Designing a minibinder against a DinB family protein

A histidine, the first of an adjacent pair on one helix, marks this site on the target, a DinB family protein from Flavobacteriaceae. The starting binder, 65 residues long, gathers aromatic rings around it. Every structure and every shift in binding described here comes from computation, and none has been checked by measurement.

Target sequence: MFKSSLETLEQFKKVLSELPKDCYSQSCKILSNASIGQHTRHIIELYLCLIKGYDIADVSYDRRERNLKIEEDLVLALERLTFIQKHLEKPNKAIKVNYELDGEENRLDSNYFREVMYNLEHTIHHQALIKVGIKHFSNQDIPESFGVAPSTIQYRKACAQ

Starting binder: NRRKEELKEALKEGYREYGHDPEIRKFLVSAYRYLEESDDDDEEDLDAIEEALEHFADYYERRYR

The predicted pose of the binder on its target:
């Protein structure tokens, strides 16, 4: 259940740790002036929101705690990713997910495993955009699987035979 | 630059098909504008933009198949 999520986060930490100095917080025109750090903060904050809401079985991603230091401090970001990896593996259970749409609160029935998969998909989408930023600012090697869905990787391997 | 113009057309097509998704829309608009404003295109930038566009196209098709 958690293997892909843990491997994706481990790969993410390795890619981030190899960034050139100051690249993490650099504004990128291709990304609407967002930084690699801003995308990374979004990934971390959603995972932390899920982990924090697990015990009470109640998650509101819209009202998640924001910590702007995460987008400016790579060392903090790496520590938060390690924390997520350490606390991600939990038994499945029912979880209410709350969204505010047009001033109305909606409570949706979900479960922990579904929300873990949602966070993995969300992470991969941001990584696809982060890869744009990395290639814009650096020549570092990026694994082919970075920012690519596991099912897409399996398809590519089957076609490369 | 022929590749640059082809990529700009692909971004327009992506906007027409996926522009209802706010995250995809922001990327498509900013990438298009970047290519409009740039005289000297880094092949790495073109590769990266194209790859991201393919990611979102694949995601959208798999989700609705």
């Amino acid at each position: 259940m958690f293997k892909s999520s843990l491997e994706t986060l481990e790969q993410f930490k390795k890619v981030l740790s190899e960034l050139p100095k100051d690249c993490y917080s650099q504004s990128c025109k291709i990304l609407s002036n967002a930084s690699i750090g801003q995308h990374t903060r979004h990934i971390i904050e959603l995972y932390l929101c899920l982990i924090k809401g697990y015990d009470i079985a109640d998650v509101s991603y819209d009202r998640r705690e924001r910590n702007l230091k995460i987008e400016e401090d790579l060392v903090l970001a790496l520590e938060r990713l390690t924390f997520i990896q350490k606390h991600l593996e939990k038994p499945n259970k029912a979880i209410k997910v709350n969204y505010e749409l047009d001033g109305e609160e909606n409570r949706l029935d979900s479960n922990y495993f579904r929300e873990v998969m949602y966070n993995l998909e969300h992470t991969i989408h941001h990584q696809a955009l982060i890869k744009v930023g990395i290639k814009h600012f650096s020549n570092q090697d990026i694994p082919e699987s970075f920012g690519v869905a596991p099912s897409t990787i399996q398809y590519r391997k089957a076609c490369a035979q | 630059n022929r590749r640059k113009e082809e990529l700009k057309e692909a971004l327009k097509e992506g906007y027409r098909e996926y522009g209802h998704d706010p995250e995809i829309r922001k990327f498509l608009v900013s990438a298009y504008r970047y290519l409009e404003e740039s005289d000297d295109d880094d092949e790495e930038d073109l590769d990266a933009i194209e790859e991201a566009l393919e990611h979102f196209a694949d995601y959208y098709e798999r989700r609705y198949r």

That histidine is the target's His125. The binder's third helix lies along the target helix that carries it, while the binder's second helix reaches a target loop containing Ile30 and Ser32. All mutations are in the binder, and each design is built on and compared with the best so far, called the incumbent.

1. Is the design with Val29 to Ala, Glu44 to Gly and Asp45 to Leu predicted to bind better than the starting binder, worse, or the same? About the same, so the starting binder remains the incumbent. Asp45 rests against the target's Ile30 and hydrogen-bonds to its His136. Leucine gives up that bond and lies against the target's Lys135 and His136, while positions 29 and 44 have little or no contact in either form. The binder's Phe27 gains packing and its Ser30 loses a hydrogen bond, so gains and losses may cancel.

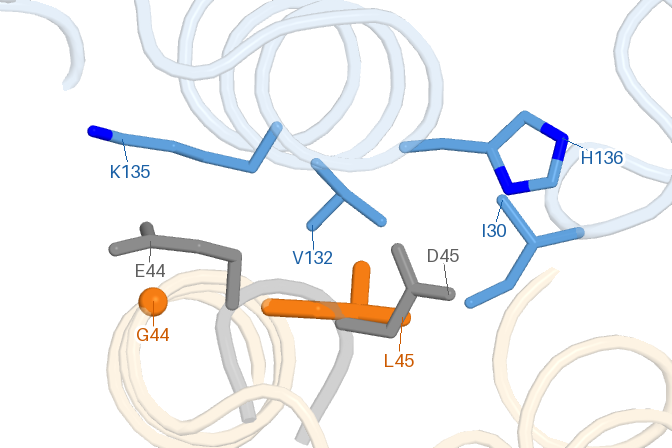
Asp45 to Leu and Glu44 to Gly, with old side chains gray, new ones orange, and the target's Ile30, Val132, Lys135 and His136 blue. The close-ups each come from a single predicted structure, whose polar contacts are dashed; the description keeps to bonds found in a majority of the models.

2. Do Glu23 to Met, Leu28 to Thr and Tyr59 to Trp compromise binding? No, they bring a large predicted improvement, and all are carried forward. Glu23 has no lasting contact, whereas methionine settles against the target's His125, His126 and Leu129. Tryptophan keeps tyrosine's contact with His125, extends to the target's Glu121 and hydrogen-bonds to both. Position 28 stays out of the interface. The extra surface covered by Met23 and Trp59 probably explains the gain, though their shares cannot be separated.

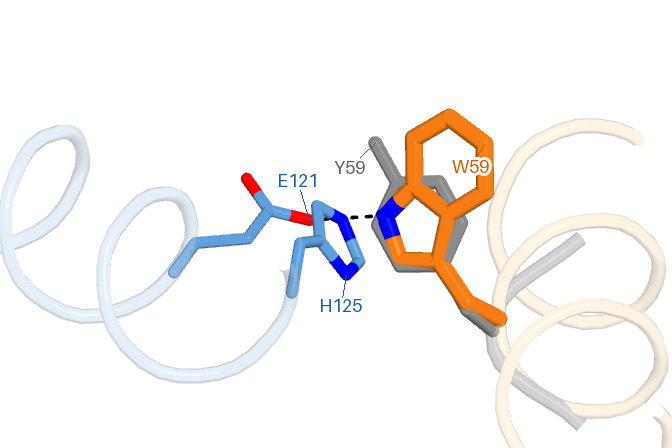
Tyr59 to Trp beside the target's Glu121 and His125.

3. What is the verdict on Asp21 to Asn with Asp45 to Leu? Beneficial for predicted binding, and this design becomes the incumbent. Position 21, in a loop, makes no steady contact either way. Leu45 fits against the target's Ile30, Lys135 and His136, and the binder's Tyr34 takes over aspartate's hydrogen bond to His136. The binder's salt bridge to Lys135 passes from Glu51 to Glu44. Leucine plausibly suits this partly nonpolar patch, but design 1 includes it without a gain, so any benefit seems to depend on context.

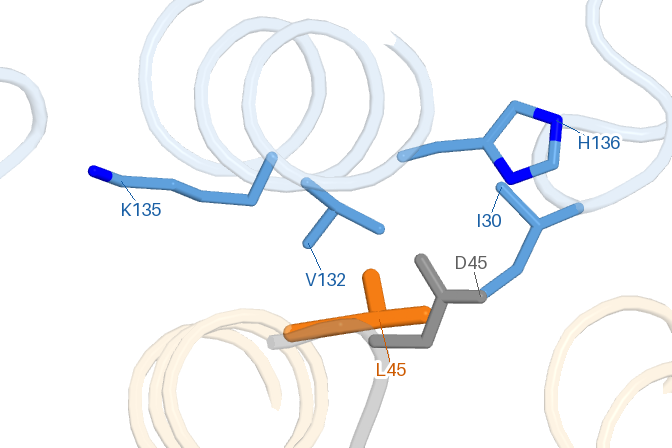
Asp45 to Leu among the target's Ile30, Val132, Lys135 and His136.

4. Would Asp42 to Leu and Glu51 to Leu tighten or loosen the grip on the target? Loosen it, by prediction, so neither is kept. On the third helix, Glu51 forms salt bridges with the target's Lys131 and Arg156, while uncharged leucine only grazes Lys131. The binder's Arg62 also loses a hydrogen bond to the target's Ser151. Loop position 42 is peripheral before and after, which makes the lost charge pairing the likelier cause.

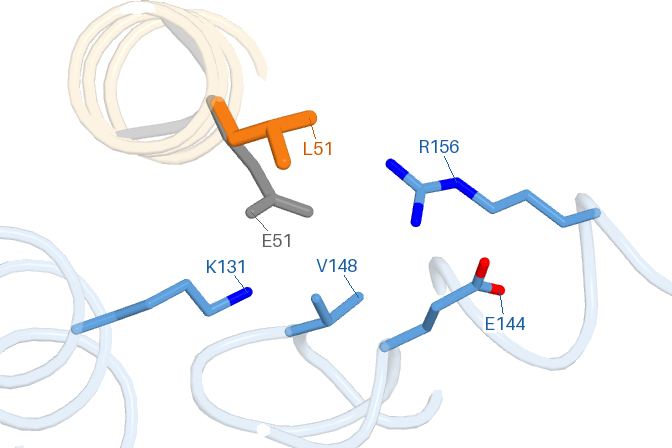
Glu51 to Leu near the target's Lys131 and Arg156.

5. How do Phe27 to Ala and Tyr34 to Phe affect the thermodynamic favourability of binding? It is predicted to fall steeply, and the incumbent stays. On the incumbent's second helix, Phe27 meets the target's Leu129, and Tyr34 touches the target's Ile30 and hydrogen-bonds to its His136. The mutations remove a ring from the first and a hydroxyl from the second. Either loss could matter, but the variant cannot be placed reliably on the target, so its contacts are unknown.

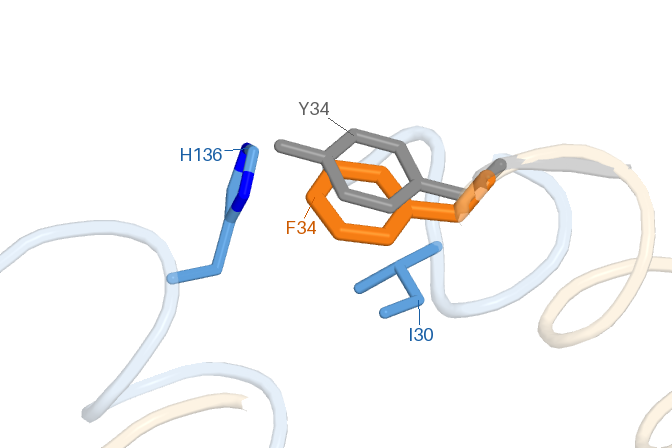
Tyr34 to Phe, laid onto the incumbent's pose, by the target's Ile30 and His136.

6. Is binding better, worse or the same with Val29 to Ala and Ile49 to Thr? Better, as computed, and both mutations join the incumbent. Ile49, on the third helix, presses against the target's Ile30 and Val132, which the smaller threonine only brushes. Position 29 still has no steady partner. Elsewhere, the binder's Phe27, Ala31 and Tyr34 gain contacts with the target's Val132, Ile30 and Lys29, respectively. Less bulk may let the second helix settle closer, though neither mutation can take sole credit.

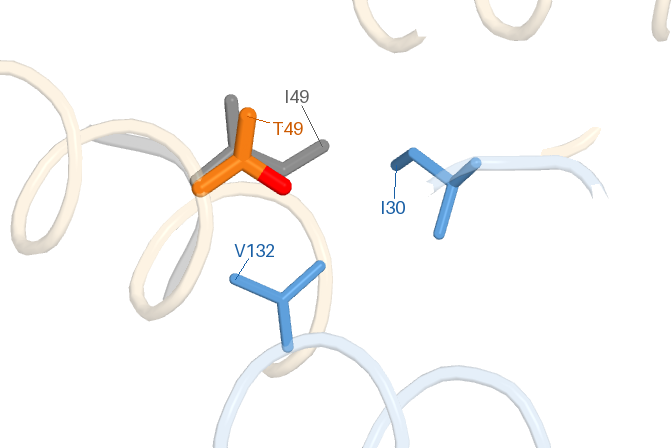
Ile49 to Thr beside the target's Ile30 and Val132.

7. Do Lys26 to Glu and Glu43 to Pro compromise binding relative to the incumbent? Yes, the predicted loss is large, and both are dropped. Lys26, on the second helix, lies against the target's Ser32, which glutamate scarcely reaches. Position 43 has no steady contact in either form. So small a contact change does not explain the result. Proline restricts the backbone and might disturb the start of the third helix.

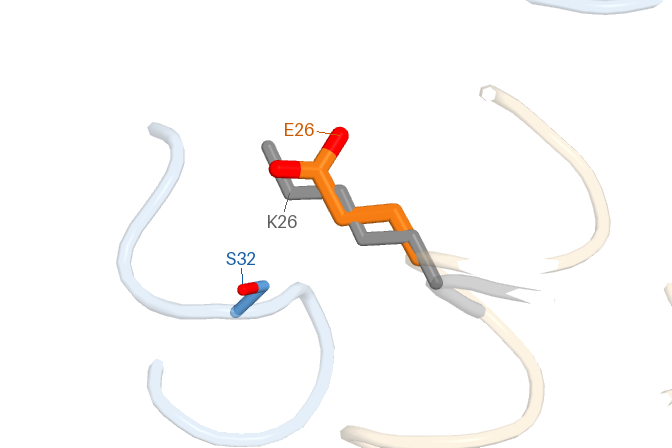
Lys26 to Glu next to the target's Ser32.

8. What is the verdict on Lys26 to Glu with Glu44 to Gly? Roughly neutral for predicted binding, so the incumbent stands. Here Glu26 rests on the target's Ser32 as lysine does, while glycine gives up Glu44's salt bridge to the target's Lys135. Neither that bridge nor the positive charge at position 26 appears essential, which points toward the proline as the trouble in design 7.

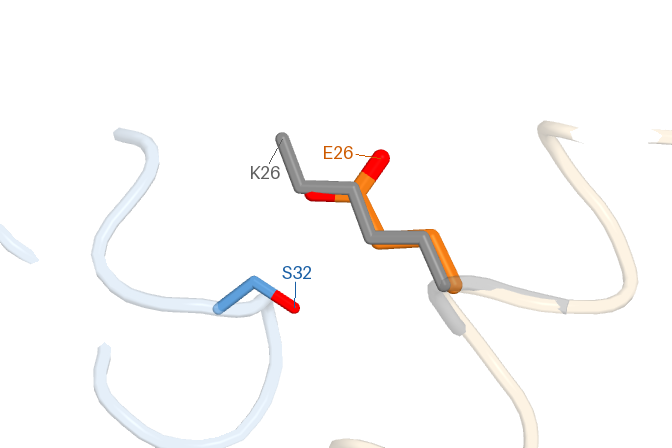
Lys26 to Glu, shown with the target's Ser32.

9. Would Lys26 to Glu, Asp39 to Pro and Asp42 to Ser tighten or loosen the grip? They are predicted to loosen it greatly, and none is kept. No dependable model of this complex emerges. In the incumbent's loop, Asp39 has no steady partner and Asp42 just grazes the target's Asn139, so contacts offer little explanation. Since design 8 tolerates Glu26, the loop mutations may be upsetting how the binder's helices sit together.

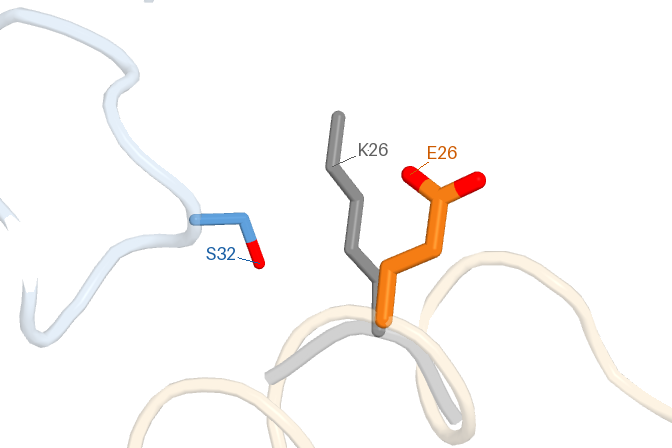
Lys26 to Glu, laid onto the incumbent's pose, near the target's Ser32.

10. What happens to the favourability of binding with Ala48 to Thr and Glu51 to Leu? It drops sharply in the prediction, and the design is set aside. The incumbent's Ala48 nestles among the target's Lys131, Val132 and Lys135, where a branched threonine may not fit. Leucine again removes the charge that pairs Glu51 with Lys131 and Arg156. Crowding could compound that loss, although the variant's placement is too uncertain to show it.

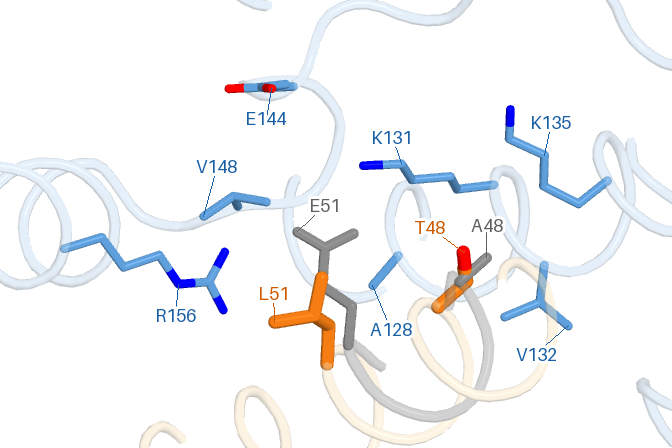
Ala48 to Thr and Glu51 to Leu with the target's Lys131, Val132, Lys135 and Arg156.

11. Is the design with Met23 to Val, Leu45 to His and Thr49 to Ala better, worse or the same for binding? Far worse by prediction, so the incumbent holds. Valine may be too short to reach the target's His126 and Leu129 as Met23 does. Histidine puts a polar ring where Leu45 meets the target's Ile30, Lys135 and His136, and alanine trims an already light contact at position 49. Without a trustworthy structure or separate tests, the blame cannot be divided.

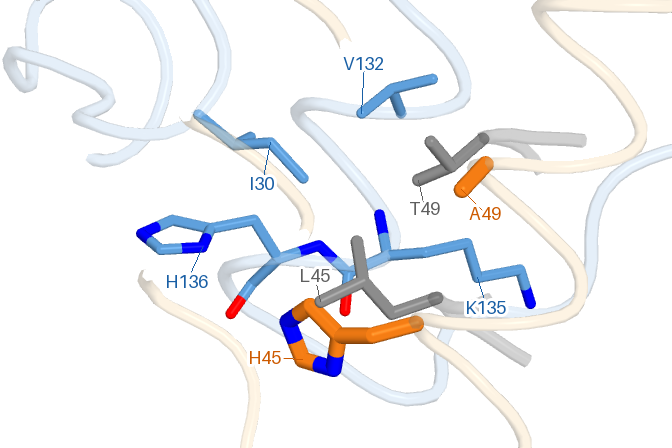
Leu45 to His and Thr49 to Ala, laid onto the incumbent's pose, by the target's Ile30, Val132, Lys135 and His136.

12. Do His55 to Met and Arg63 to His compromise binding? Yes, severely in the prediction, and neither is adopted. His55, on the third helix, sits against the target's Ile124, His125 and Ala128 and hydrogen-bonds to His125. Methionine retains only the packing with His125, and the binder's Phe27 and Ala31 lose contacts too. Position 63 skims the target's Glu121 either way. The likelier cause is the loss of a compact ring that both fills space and offers a polar partner.

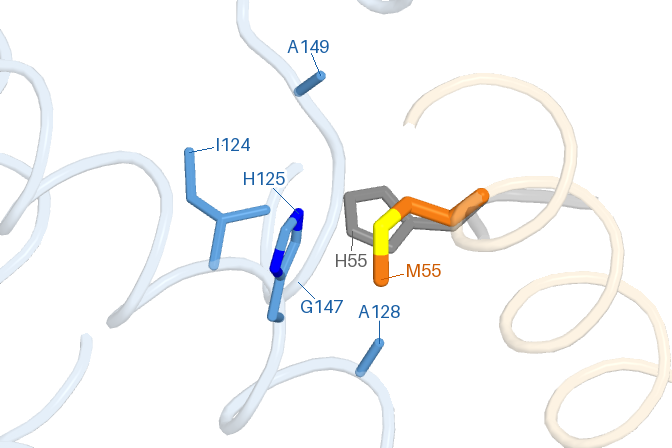
His55 to Met facing the target's Ile124, His125 and Ala128.

13. What is the verdict on Leu45 to Gln with Ala52 to Val? Strongly detrimental to predicted binding, so both are discarded. Glutamine brings a polar amide to leucine's place beside the target's Ile30 and His136. Ala52 sits directly against the target's Ala128, where valine's extra methyl groups could push the helices apart. Both explanations are tentative, because the variant has no reliable bound arrangement.

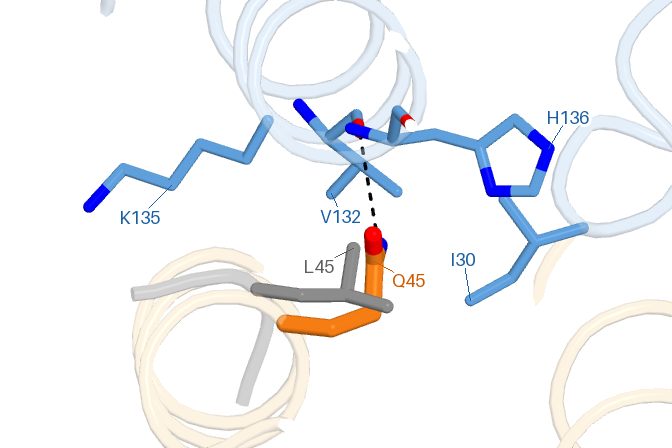
Leu45 to Gln among the target's Ile30, Val132, Lys135 and His136.

14. Would Phe27 to Tyr and Glu44 to Gly tighten or loosen the modelled grip? Loosen it, and the incumbent is retained. Phe27 touches the target's Leu31, Leu129 and Val132, and tyrosine loses Val132. Glycine removes the salt bridge to the target's Lys135, but design 8 tolerates that. Suspicion therefore falls on tyrosine's hydroxyl, which is costly to bury among nonpolar side chains.

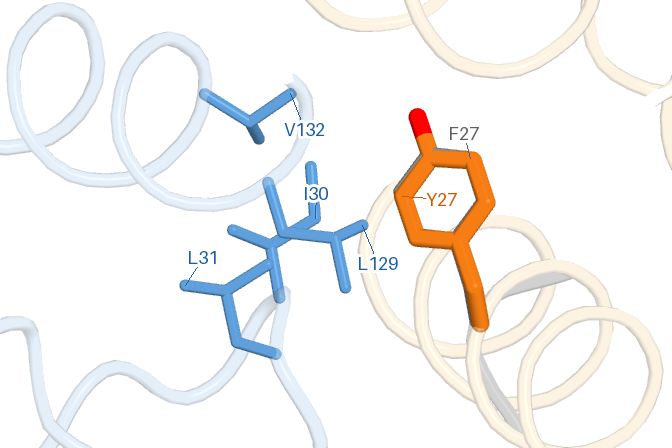
Phe27 to Tyr near the target's Leu31, Leu129 and Val132.

15. How is the favourability of binding affected by Glu44 to Arg and Phe56 to Tyr? It is computed to go far down, and neither is kept. Arg44 hydrogen-bonds to the target's Asn139 and Ser138 backbone, but puts a positive charge beside Lys135 in place of a salt bridge. Tyr56 keeps phenylalanine's contacts with the target's His125 and Leu129 and adds a bond to the His125 backbone. Meanwhile the binder's Met23 loses Leu129, and its Phe27 loses Val132. Repulsion and disturbed packing seem to outweigh the new hydrogen bonds.

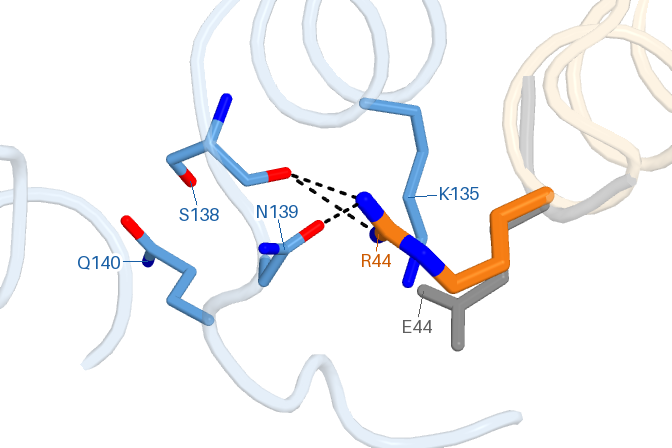
Glu44 to Arg beside the target's Lys135, Ser138 and Asn139.

16. Is binding better, worse or the same with Tyr34 to Asn, Leu45 to Glu and His55 to Tyr? Much worse, as predicted, leaving the incumbent in place. The variant's position is unresolved, so only the old contacts offer clues. Asparagine probably cannot span the target's Lys29, Ile30 and His136 as Tyr34 does, glutamate brings charge to Leu45's partly nonpolar patch, and tyrosine may overfill His55's place against the target's His125.

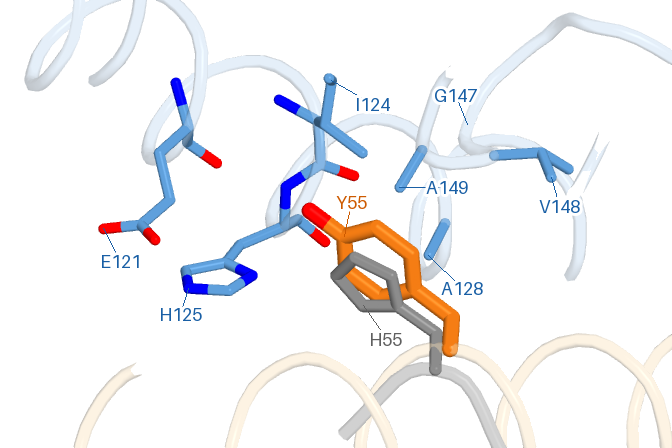
His55 to Tyr, laid onto the incumbent's pose, by the target's Ile124, His125 and Ala128.

17. Do Glu44 to Gln and Phe56 to Leu compromise binding? Yes, they are predicted to weaken it, and both are left behind. Glutamine trades the salt bridge with the target's Lys135 for a hydrogen bond and packing. Phe56 lies against the target's His125 and Leu129, whereas leucine only brushes Leu129. Since even glycine can be tolerated at position 44, the missing aromatic ring is the more plausible cause.

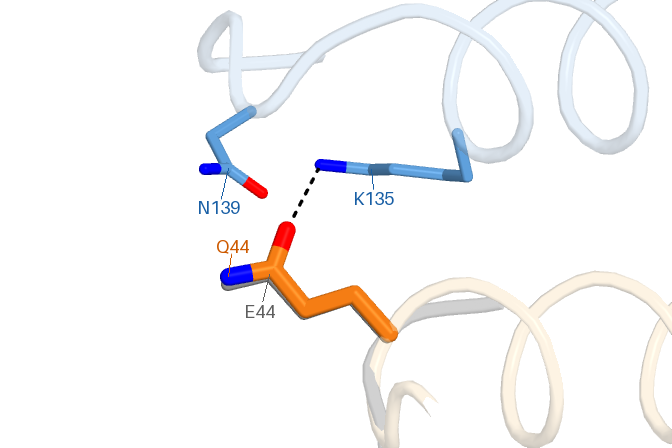
Glu44 to Gln next to the target's Lys135 and Asn139.

18. What is the verdict on His55 to Tyr with Phe56 to Leu? Highly detrimental to computed binding, and the incumbent is unchanged. Both original side chains meet the target's His125, with His55 supplying a hydrogen bond, and the new contacts cannot be modelled with confidence. The loss exceeds that of design 17, which shares Leu56, suggesting that the bulkier tyrosine adds a penalty of its own.

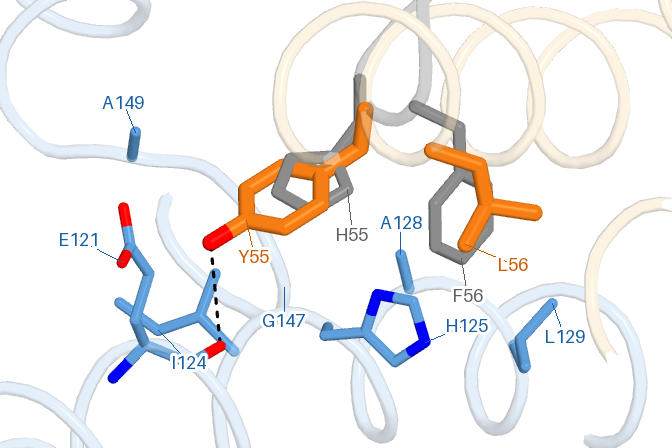
His55 to Tyr and Phe56 to Leu with the target's Ile124, His125, Ala128 and Leu129.

The best overall is design 6, which is predicted to bind far better than the starting binder and has a confidently modelled interface. It carries Asp21 to Asn, Glu23 to Met, Leu28 to Thr, Val29 to Ala, Asp45 to Leu, Ile49 to Thr and Tyr59 to Trp.

Final binder: NRRKEELKEALKEGYREYGHNPMIRKFTASAYRYLEESDDDDEELLDATEEALEHFADWYERRYR

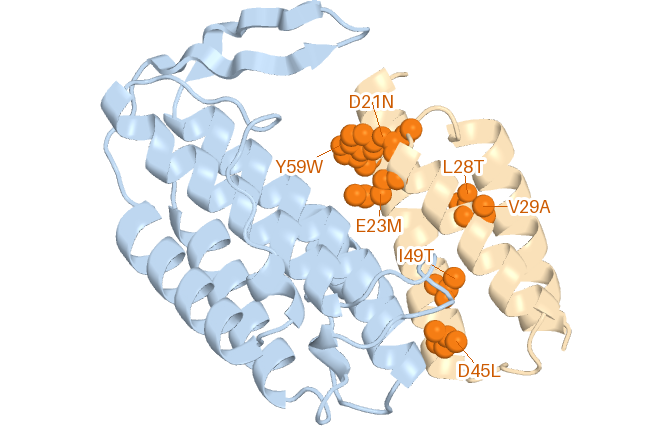
The final complex, with the target pale blue, the binder pale orange and side chains that differ from the start as orange spheres.

The predictions favour a binder that surrounds the target's His125 with rings: histidine at position 55 for packing and a hydrogen bond, phenylalanine at 56, and tryptophan at 59 reaching the target's Glu121. The binder's Met23 and Phe27 add nonpolar cover around the target's Leu129, while its Tyr34 and Leu45 meet the target's Ile30 and His136. Small side chains are favoured at binder positions 48, 49 and 52, close to the target helix, as is a negative charge at 51 to pair with the target's Lys131 and Arg156.

Binder positions 26 and 44 look more forgiving, although a positive charge at 44 is suspect. Other changes to avoid, all inferred from mutations made in combination, are proline near the start of the third helix or in the loop before it, polar replacements for Leu45, extra bulk at 48 or 52, loss of the charge at 51, methionine or tyrosine at 55, and either shrinking Phe27 and Phe56 or giving them a hydroxyl.